Side-chain replacements in a nanobody against a maleylpyruvate isomerase family protein

The target was a maleylpyruvate isomerase family protein from a Chloroflexota bacterium: MGSRAESLADKFEQAVAEFASTIERIPDEKWSAKGGSEGWTVAGVAQHVSGQFPLEMQYITAAAESKPMPSYSWDDINGMNESRAEKNSSASKADVLRELHEGAASTAAYVRGLSDEQLERTAALALAGGASVSAQQLIEGGVLIDHVLGHMKSLPS

The starting binder was this nanobody, numbered sequentially along its chain: QVQLVESGGGLVQAGGSLRLSCAASGSDISNYDMGWYRQAPGKQRDFLAVISFSGVTIYADSVKGRFTISRDNAKNTAYLQMNSLKVEDTAVYYCAAGFILTDGKLYWGQGTQVTVSS

This is the structural model for those sequences.
Amino acid sequence: MGSRAESLADKFEQAVAEFASTIERIPDEKWSAKGGSEGWTVAGVAQHVSGQFPLEMQYITAAAESKPMPSYSWDDINGMNESRAEKNSSASKADVLRELHEGAASTAAYVRGLSDEQLERTAALALAGGASVSAQQLIEGGVLIDHVLGHMKSLPS
Amino acid sequence: QVQLVESGGGLVQAGGSLRLSCAASGSDISNYDMGWYRQAPGKQRDFLAVISFSGVTIYADSVKGRFTISRDNAKNTAYLQMNSLKVEDTAVYYCAAGFILTDGKLYWGQGTQVTVSS
């Protein structure tokens, strides 16, 4: 299948595979150390990615299914991120990899099932000043594929 | 940590154009979304546009079709081309770097003044 949804799901799966490989190569002594611009441990950054798919899916499904976007403020998002990074500052690499693969499989299956029409559907994003954003824009940029790749680049190599 | 410096602001007549630049140092912008915001006197800082590190763009409805965000990773610089300027576009314009739509933890420039006269 050569549909847009299939291509997006393949790109996402590739990004996740690259992220997983990067995590697997990180030495144990670096895993629990502070890393990246967030002030979190490497484990915390990795778990932030592996654990974020449910929130990201709320935005994507809202656009694709013409439903209201989540109403979180930036204070809400930052608070949740800081709390999870602290709680997961010593998350095991094995648990992060398991969470990553399970969340990615569920997310990729949803994306792969979207029609061209669903990919083009939009919803208003309060975090972007009410801008109308499409499901495709959310998947490619900002909240899914680029989010995985962006955090991967901040990890030690 | 990344440091951002905006330039290209100034006085322009309504209907005119300006190109803002955001020069980054201390980190490679290829790792970040880049965004533009503005703040008029007495108002909150408003989102205008974002470009992801892979090139996906999102615009606020108020500037869609008039403003274009772009990036040149080789020059470590982001741009905002502003066409068909209106008096209502008068504000301090700020560049931002980070994961603008998901993580909320942003690095900011100092701002550049844009004044549109009638």

All structures and binding outcomes here were computed predictions, with nothing measured.

Trial 1. The binder with I58V/F99R was predicted to bind about as well as the starting design, which remained the template, the best design so far. Binder V58 still rested against target V133. Binder R99 exchanged the ring's packing on target G150 and H151 for a hydrogen bond to the G150 backbone. With contacts also gained and lost elsewhere, the changes may have balanced out.

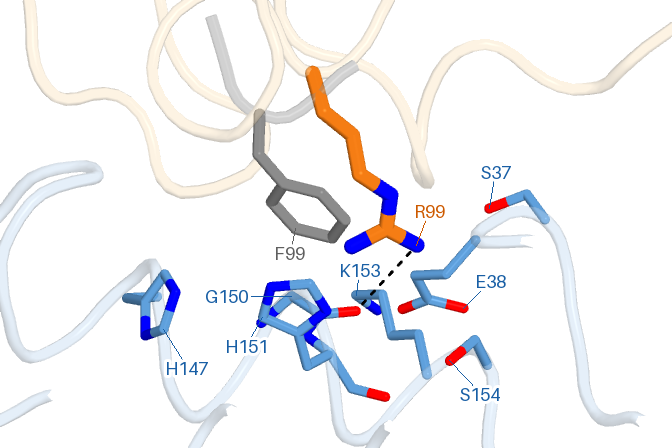
F99R is shown near target H147, G150 and H151, with the old side chain gray, the new one orange and target residues blue. The close-ups each come from a single predicted structure, whose polar contacts are dashed; the text goes by what most predictions agree on, which may be fewer bonds.

Trial 2. With S54K/G104I, predicted binding suffered badly. In the template, binder S54 hydrogen-bonded to target D146, and binder G104 grazed target W74 and N78. Either larger side chain might have crowded its site, but the variant could not be placed reliably on the target, so the cause stayed open.

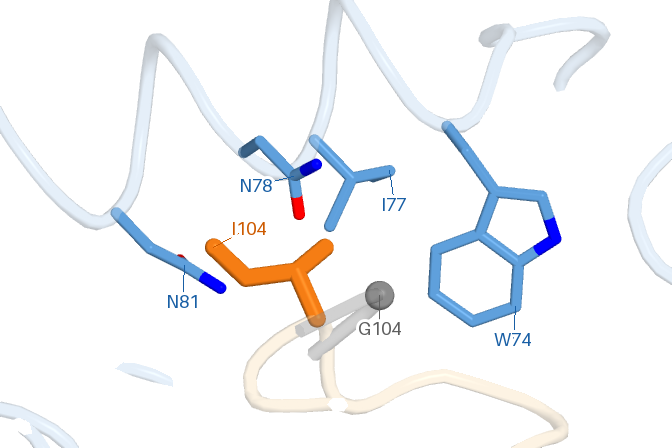
G104I is shown with target W74, I77, N78 and N81.

Trial 3. The change was F53L/S54Q/T102V, and the modelled hold was about as tight as the template's. Binder L53 kept target D146 and L149 but let go of G150. Binder Q54 still bonded to target D146 while also reaching K11 and the E140 backbone. Binder V102, shaped like threonine, preserved the packing against target V143 and H147. The extra hydrogen bonds brought no clear gain, and the template stayed.

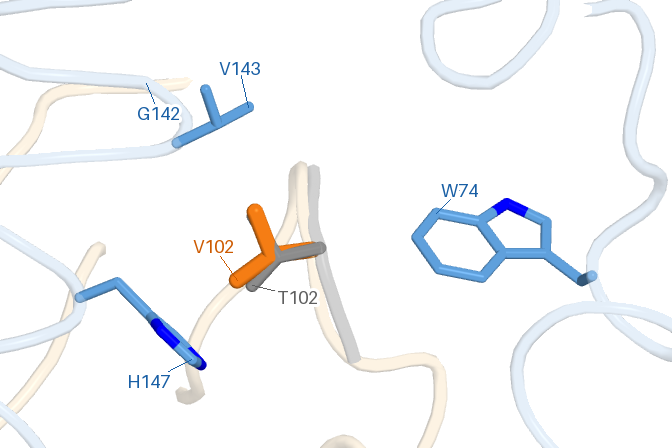
T102V is shown with target G142, V143 and H147.

Trial 4. Next came V56L/I100F/D103P, which gave a far looser binder in the prediction. Binder D103 had hydrogen-bonded to target H48, H147 and H151, whereas proline merely lay against target W40. Binder L56 lost target Q137 and G141, although binder F100 gained target L125 and A128. Removing a carboxylate from a histidine cluster seemed the likeliest cost, but it was not tested alone.

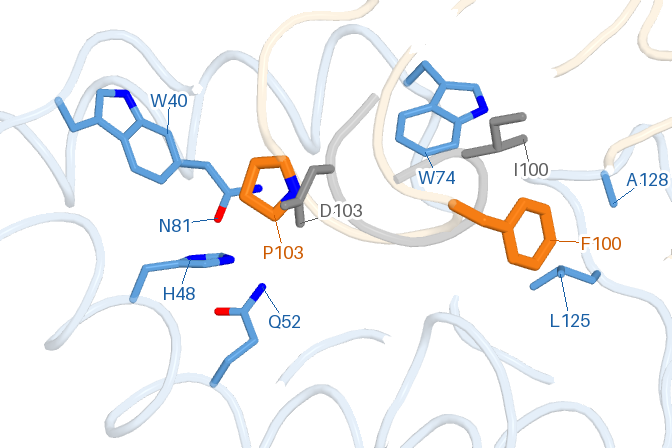
D103P and I100F are shown with target W40, H48, L125 and A128.

Trial 5. Swapped into the template, F53I/L101F/G104S boosted predicted binding. Binder L101 had leaned on target G142. Phenylalanine instead lay across target L125, L127, A128 and V143, and its backbone hydrogen-bonded to target Y59. Binder I53 packed only against target D146, and binder S104 made glancing contacts. Covering a nonpolar patch with a ring plausibly helped, though the credit could not be divided. All three replacements entered the new template.

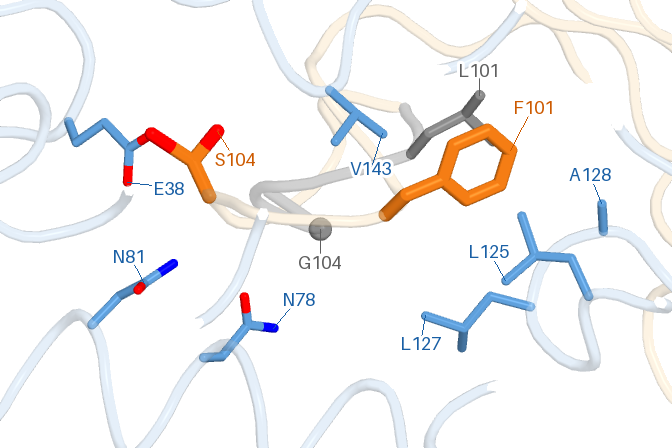
L101F and G104S are shown with target N78, N81, L125, L127 and V143.

Trial 6. The binder with S30T/S104D was predicted to be weaker than the template. Binder T30 gained a backbone hydrogen bond to target K153, and binder D104 settled more closely against target W74 and N78. However, binder F101 lost its bond to target Y59. An added negative charge near target E38 may also have been unfavorable.

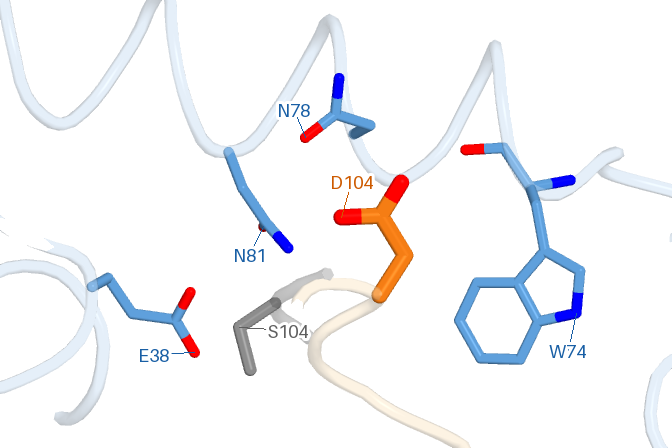
S104D is shown with target E38, W74, N78 and N81.

Trial 7. As for F99Y/I100F, computed binding suffered. Binder Y99 hydrogen-bonded to the backbone of target G150 and picked up H151, but left G142. Binder F100 gave up isoleucine's contact with target W74, and neighboring F101 lost its bond to target Y59. The bulkier pair may have shifted CDR3, the nanobody's third binding loop.

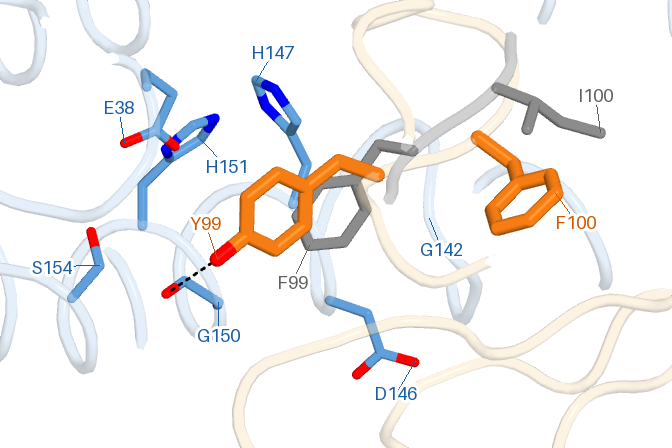
F99Y and I100F are shown with target G142, H147, G150 and H151.

Trial 8. The replacements were Y59W/D103E, and the predicted hold was far looser. The binder's own residue 59 only brushed target A131, before and after. Binder E103 kept the bonds to the target histidines and remained close to the like-charged target E38. Yet binder F99, I100 and F101 lost target G142, W74 and Y59, respectively. Perhaps the longer acid kept its partners by displacing the loop, though the tryptophan could also have contributed.

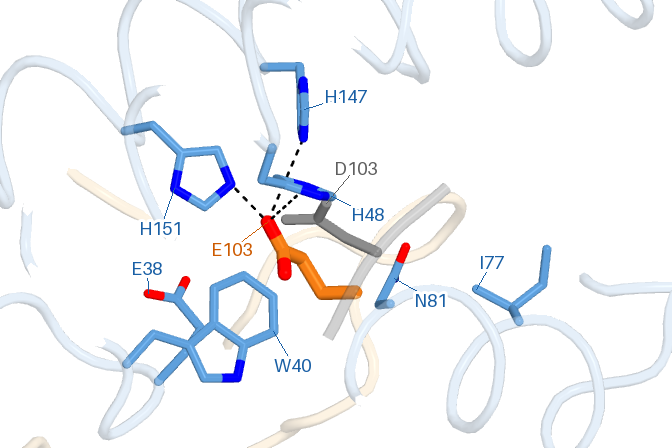
D103E is shown with target E38, H48, H147 and H151.

Trial 9. Under evaluation here was S30E/I53Y/I58D, and the result was expected to bind far more loosely than the template. No dependable arrangement of the complex emerged. Binder S30 had skimmed target K153, while binder I53 and I58 had rested on target D146 and V133, respectively. Aspartate would be a poor partner for that nonpolar valine, but this was only one possible cause.

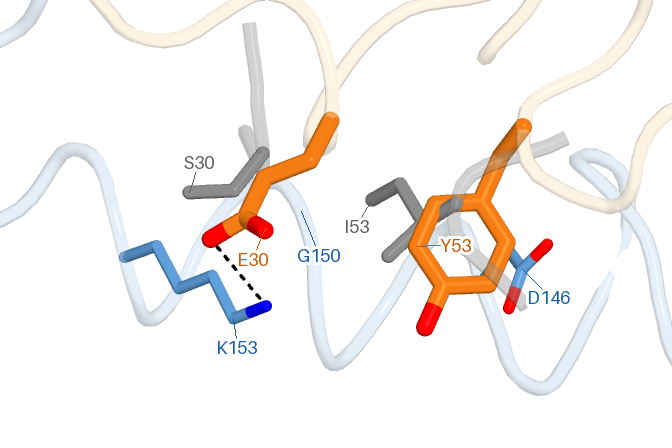
I53Y and S30E are shown with target D146, G150 and K153.

Trial 10. Introduced into the template, S54T/I100V severely impaired modelled binding. Binder T54 kept serine's hydrogen bonds to target D146 and added packing there. The shorter binder V100 scarcely reached target W74, and binder F99 and F101 lost target G142 and Y59. A less well seated CDR3 was one reading, although these modest changes did not fully explain so large a drop.

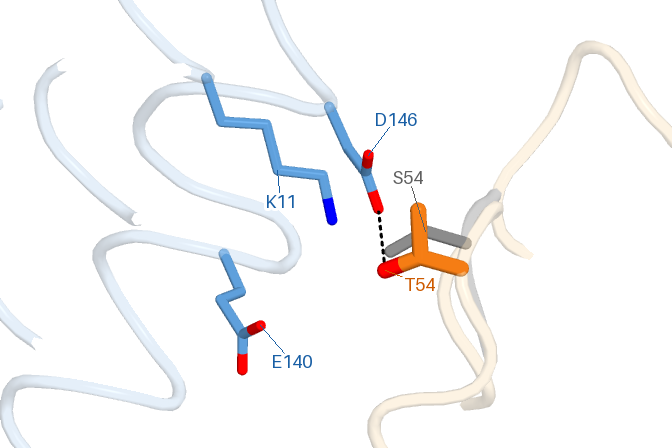
S54T is shown with target K11, E140 and D146.

Trial 11. The binder carrying N31H/S52N was far weaker than the template in the prediction. Binder H31 still met target K153. Binder N52 kept a hydrogen bond to target D146 but lost serine's fit against G141, while binder V56 came away from target Q137 and G141. A small side chain at 52 may have let this loop, CDR2, lie close to the target backbone.

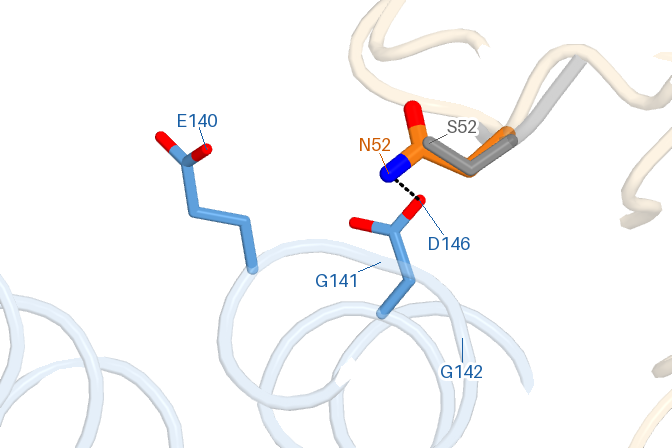
S52N is shown with target E140, G141, G142 and D146.

Trial 12. In the case of D33N/S54H, predicted binding fell steeply. Binder N33 removed a negative charge near target D146, and binder H54 kept a side-chain bond to D146 while meeting target E140. However, the backbone bond from binder position 54 disappeared, as did binder F101's bond to target Y59 and binder D103's packing against target H48. Any relief of repulsion was apparently outweighed.

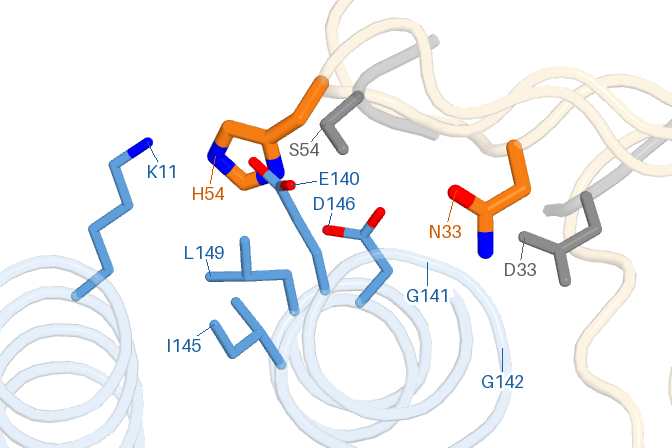
S54H and D33N are shown with target E140, G141 and D146.

Trial 13. The change was I58P/F101W/D103E, and the computed grip was much looser. Binder P58 still touched target V133, but binder T57 lost its backbone bond to target Q137. Binder W101 abandoned target Y59, L125, L127 and A128 for Q137, L138 and G142, suggesting that the larger ring did not fit the old site. Binder E103 again retained its histidine bonds. Any of the replacements could have contributed.

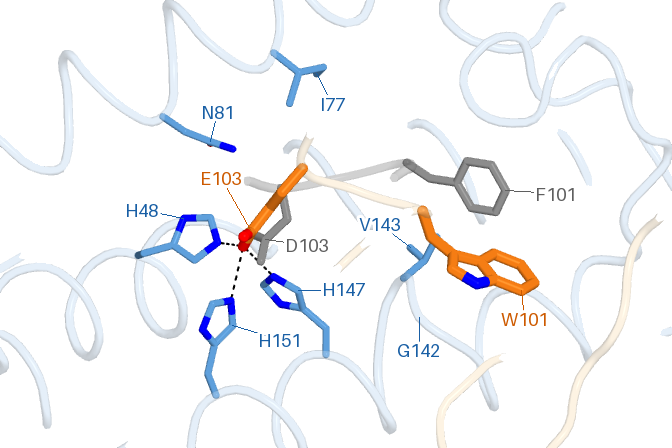
D103E and F101W are shown with target H48, G142, V143, H147 and H151.

Trial 14. The next candidate carried S54P/F101A/S104G and was predicted to be a far looser binder. Its position on the target was too uncertain for contacts to be read. Chemically, proline lacked both the hydroxyl and the backbone NH that binder S54 offered target D146, and alanine lacked the ring with which binder F101 covered the nonpolar patch. Glycine simply restored the starting residue at 104.

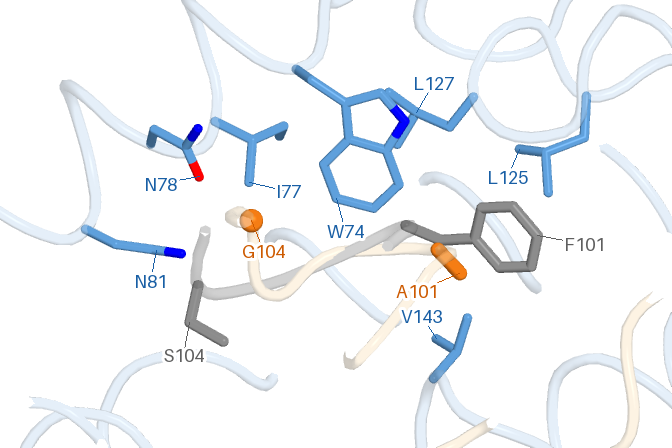
F101A and S104G are shown with target W74, N78, L125, L127 and V143.

Trial 15. Placed in the template, T102R/Y107F impaired predicted binding. Binder R102 added packing against target G142 and H147 but lost a backbone hydrogen bond to target Q52. Without tyrosine's hydroxyl, binder F107 lay against target S37 instead of bonding to its backbone. Binder F101's bond to target Y59 also went, so the new packing may not have repaid the polar losses.

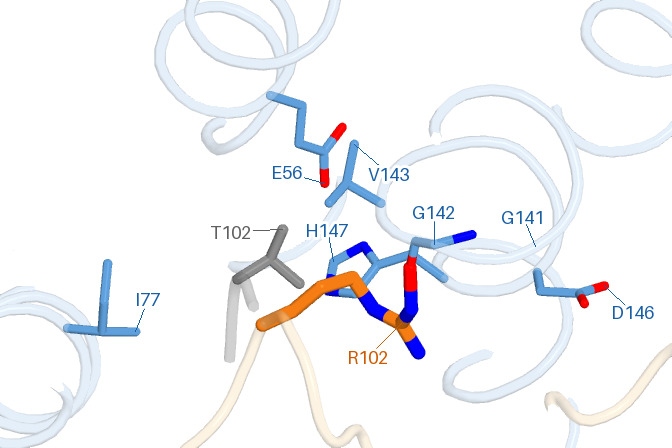
T102R is shown with target E56, G142, V143 and H147.

Trial 16. The binder with I53F/S54T/F99K was modelled as much weaker than the template. Binder F53 spread onto target L149, G150 and K153, but binder T54 lost the backbone bond to target D146. Binder K99 kept target G150 while losing G142 and H147. Because a design with arginine at 99 had held level in trial 1, positive charge alone was an unconvincing explanation.

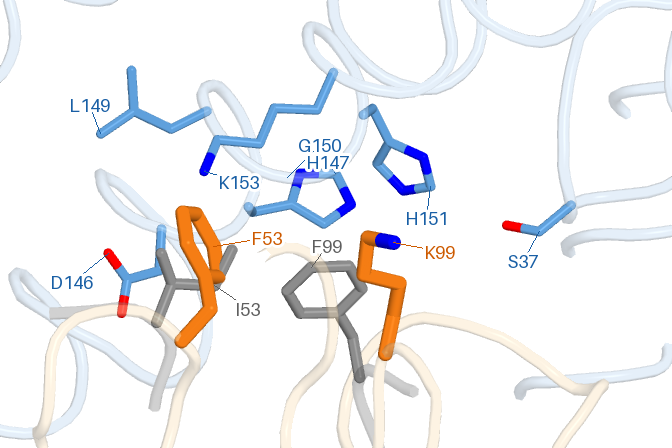
I53F and F99K are shown with target D146, H147, L149, G150 and K153.

Trial 17. With N31S/S54N, predicted binding improved. Binder N54 preserved the side-chain and backbone hydrogen bonds to target D146 and also packed against it, as binder S52 now did. Binder D33 no longer sat close to that like charge, while binder S31 touched target K153 more lightly than asparagine had. A better fit around D146 was a plausible reason, and the pair went into the template together.

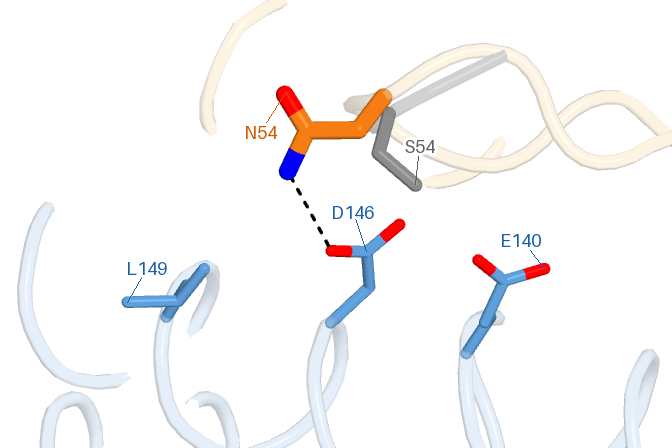
S54N is shown with target E140, D146 and L149.

Trial 18. Here I29F/Y32F was evaluated, and the result was predicted to bind more tightly, so it became the template. Neither new phenylalanine made a lasting contact with the target. Binder I29 had made none either, and binder Y32 had only grazed target S37. Binder S104 even lost its packing against target N81. The contacts did not explain the gain, and an effect on the shape of the CDR1 loop remained a guess.

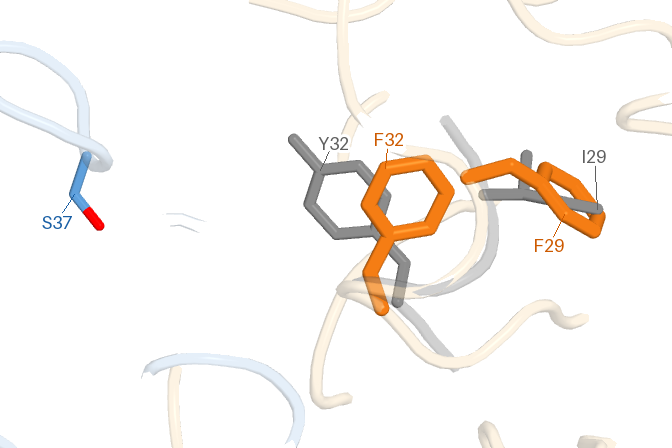
Y32F and I29F are shown with target S37.

That design was the best overall and was predicted to bind far better than the start, with a confidently modelled interface. It carried I29F/N31S/Y32F/F53I/S54N/L101F/G104S: QVQLVESGGGLVQAGGSLRLSCAASGSDFSSFDMGWYRQAPGKQRDFLAVISINGVTIYADSVKGRFTISRDNAKNTAYLQMNSLKVEDTAVYYCAAGFIFTDSKLYWGQGTQVTVSS

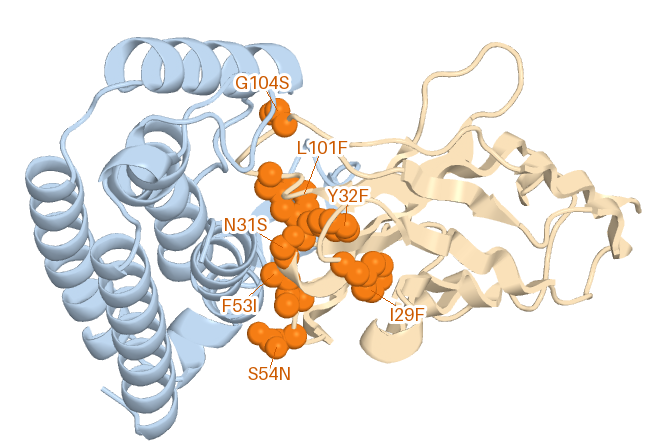
The whole final complex is shown with the target pale blue, the binder pale orange and side chains that differ from the start as orange spheres.

What did this target want from a binder? In CDR3, the predictions favored aspartate at 103 for target H48, H147 and H151, and phenylalanine at 101 for the nonpolar patch of target L125, L127, A128 and V143. Binder F99 lay along target H147, G150 and H151, while the backbone of binder T102 bonded to target Q52 and N81. In the final model, binder Y37, S104, L106 and W108 also gathered around target W74, and binder K105 formed a salt bridge with target E82.

In CDR2, the predictions favored compact hydrogen-bond donors around target D146, with serine at 52 and asparagine at 54, supported by nonpolar side chains at 53, 56 and 58. They also favored the phenylalanine pair at binder positions 29 and 32, without steady target contact.

The predictions disfavored designs that lengthened or removed the acid at binder 103, put alanine or tryptophan at 101, replaced I100, or placed lysine, threonine, histidine or proline at 54. Many predicted losses coincided with loss of the bond between binder F101's backbone and target Y59, even when the replacements lay elsewhere. Because replacements always came in groups, each of these preferences remained an inference.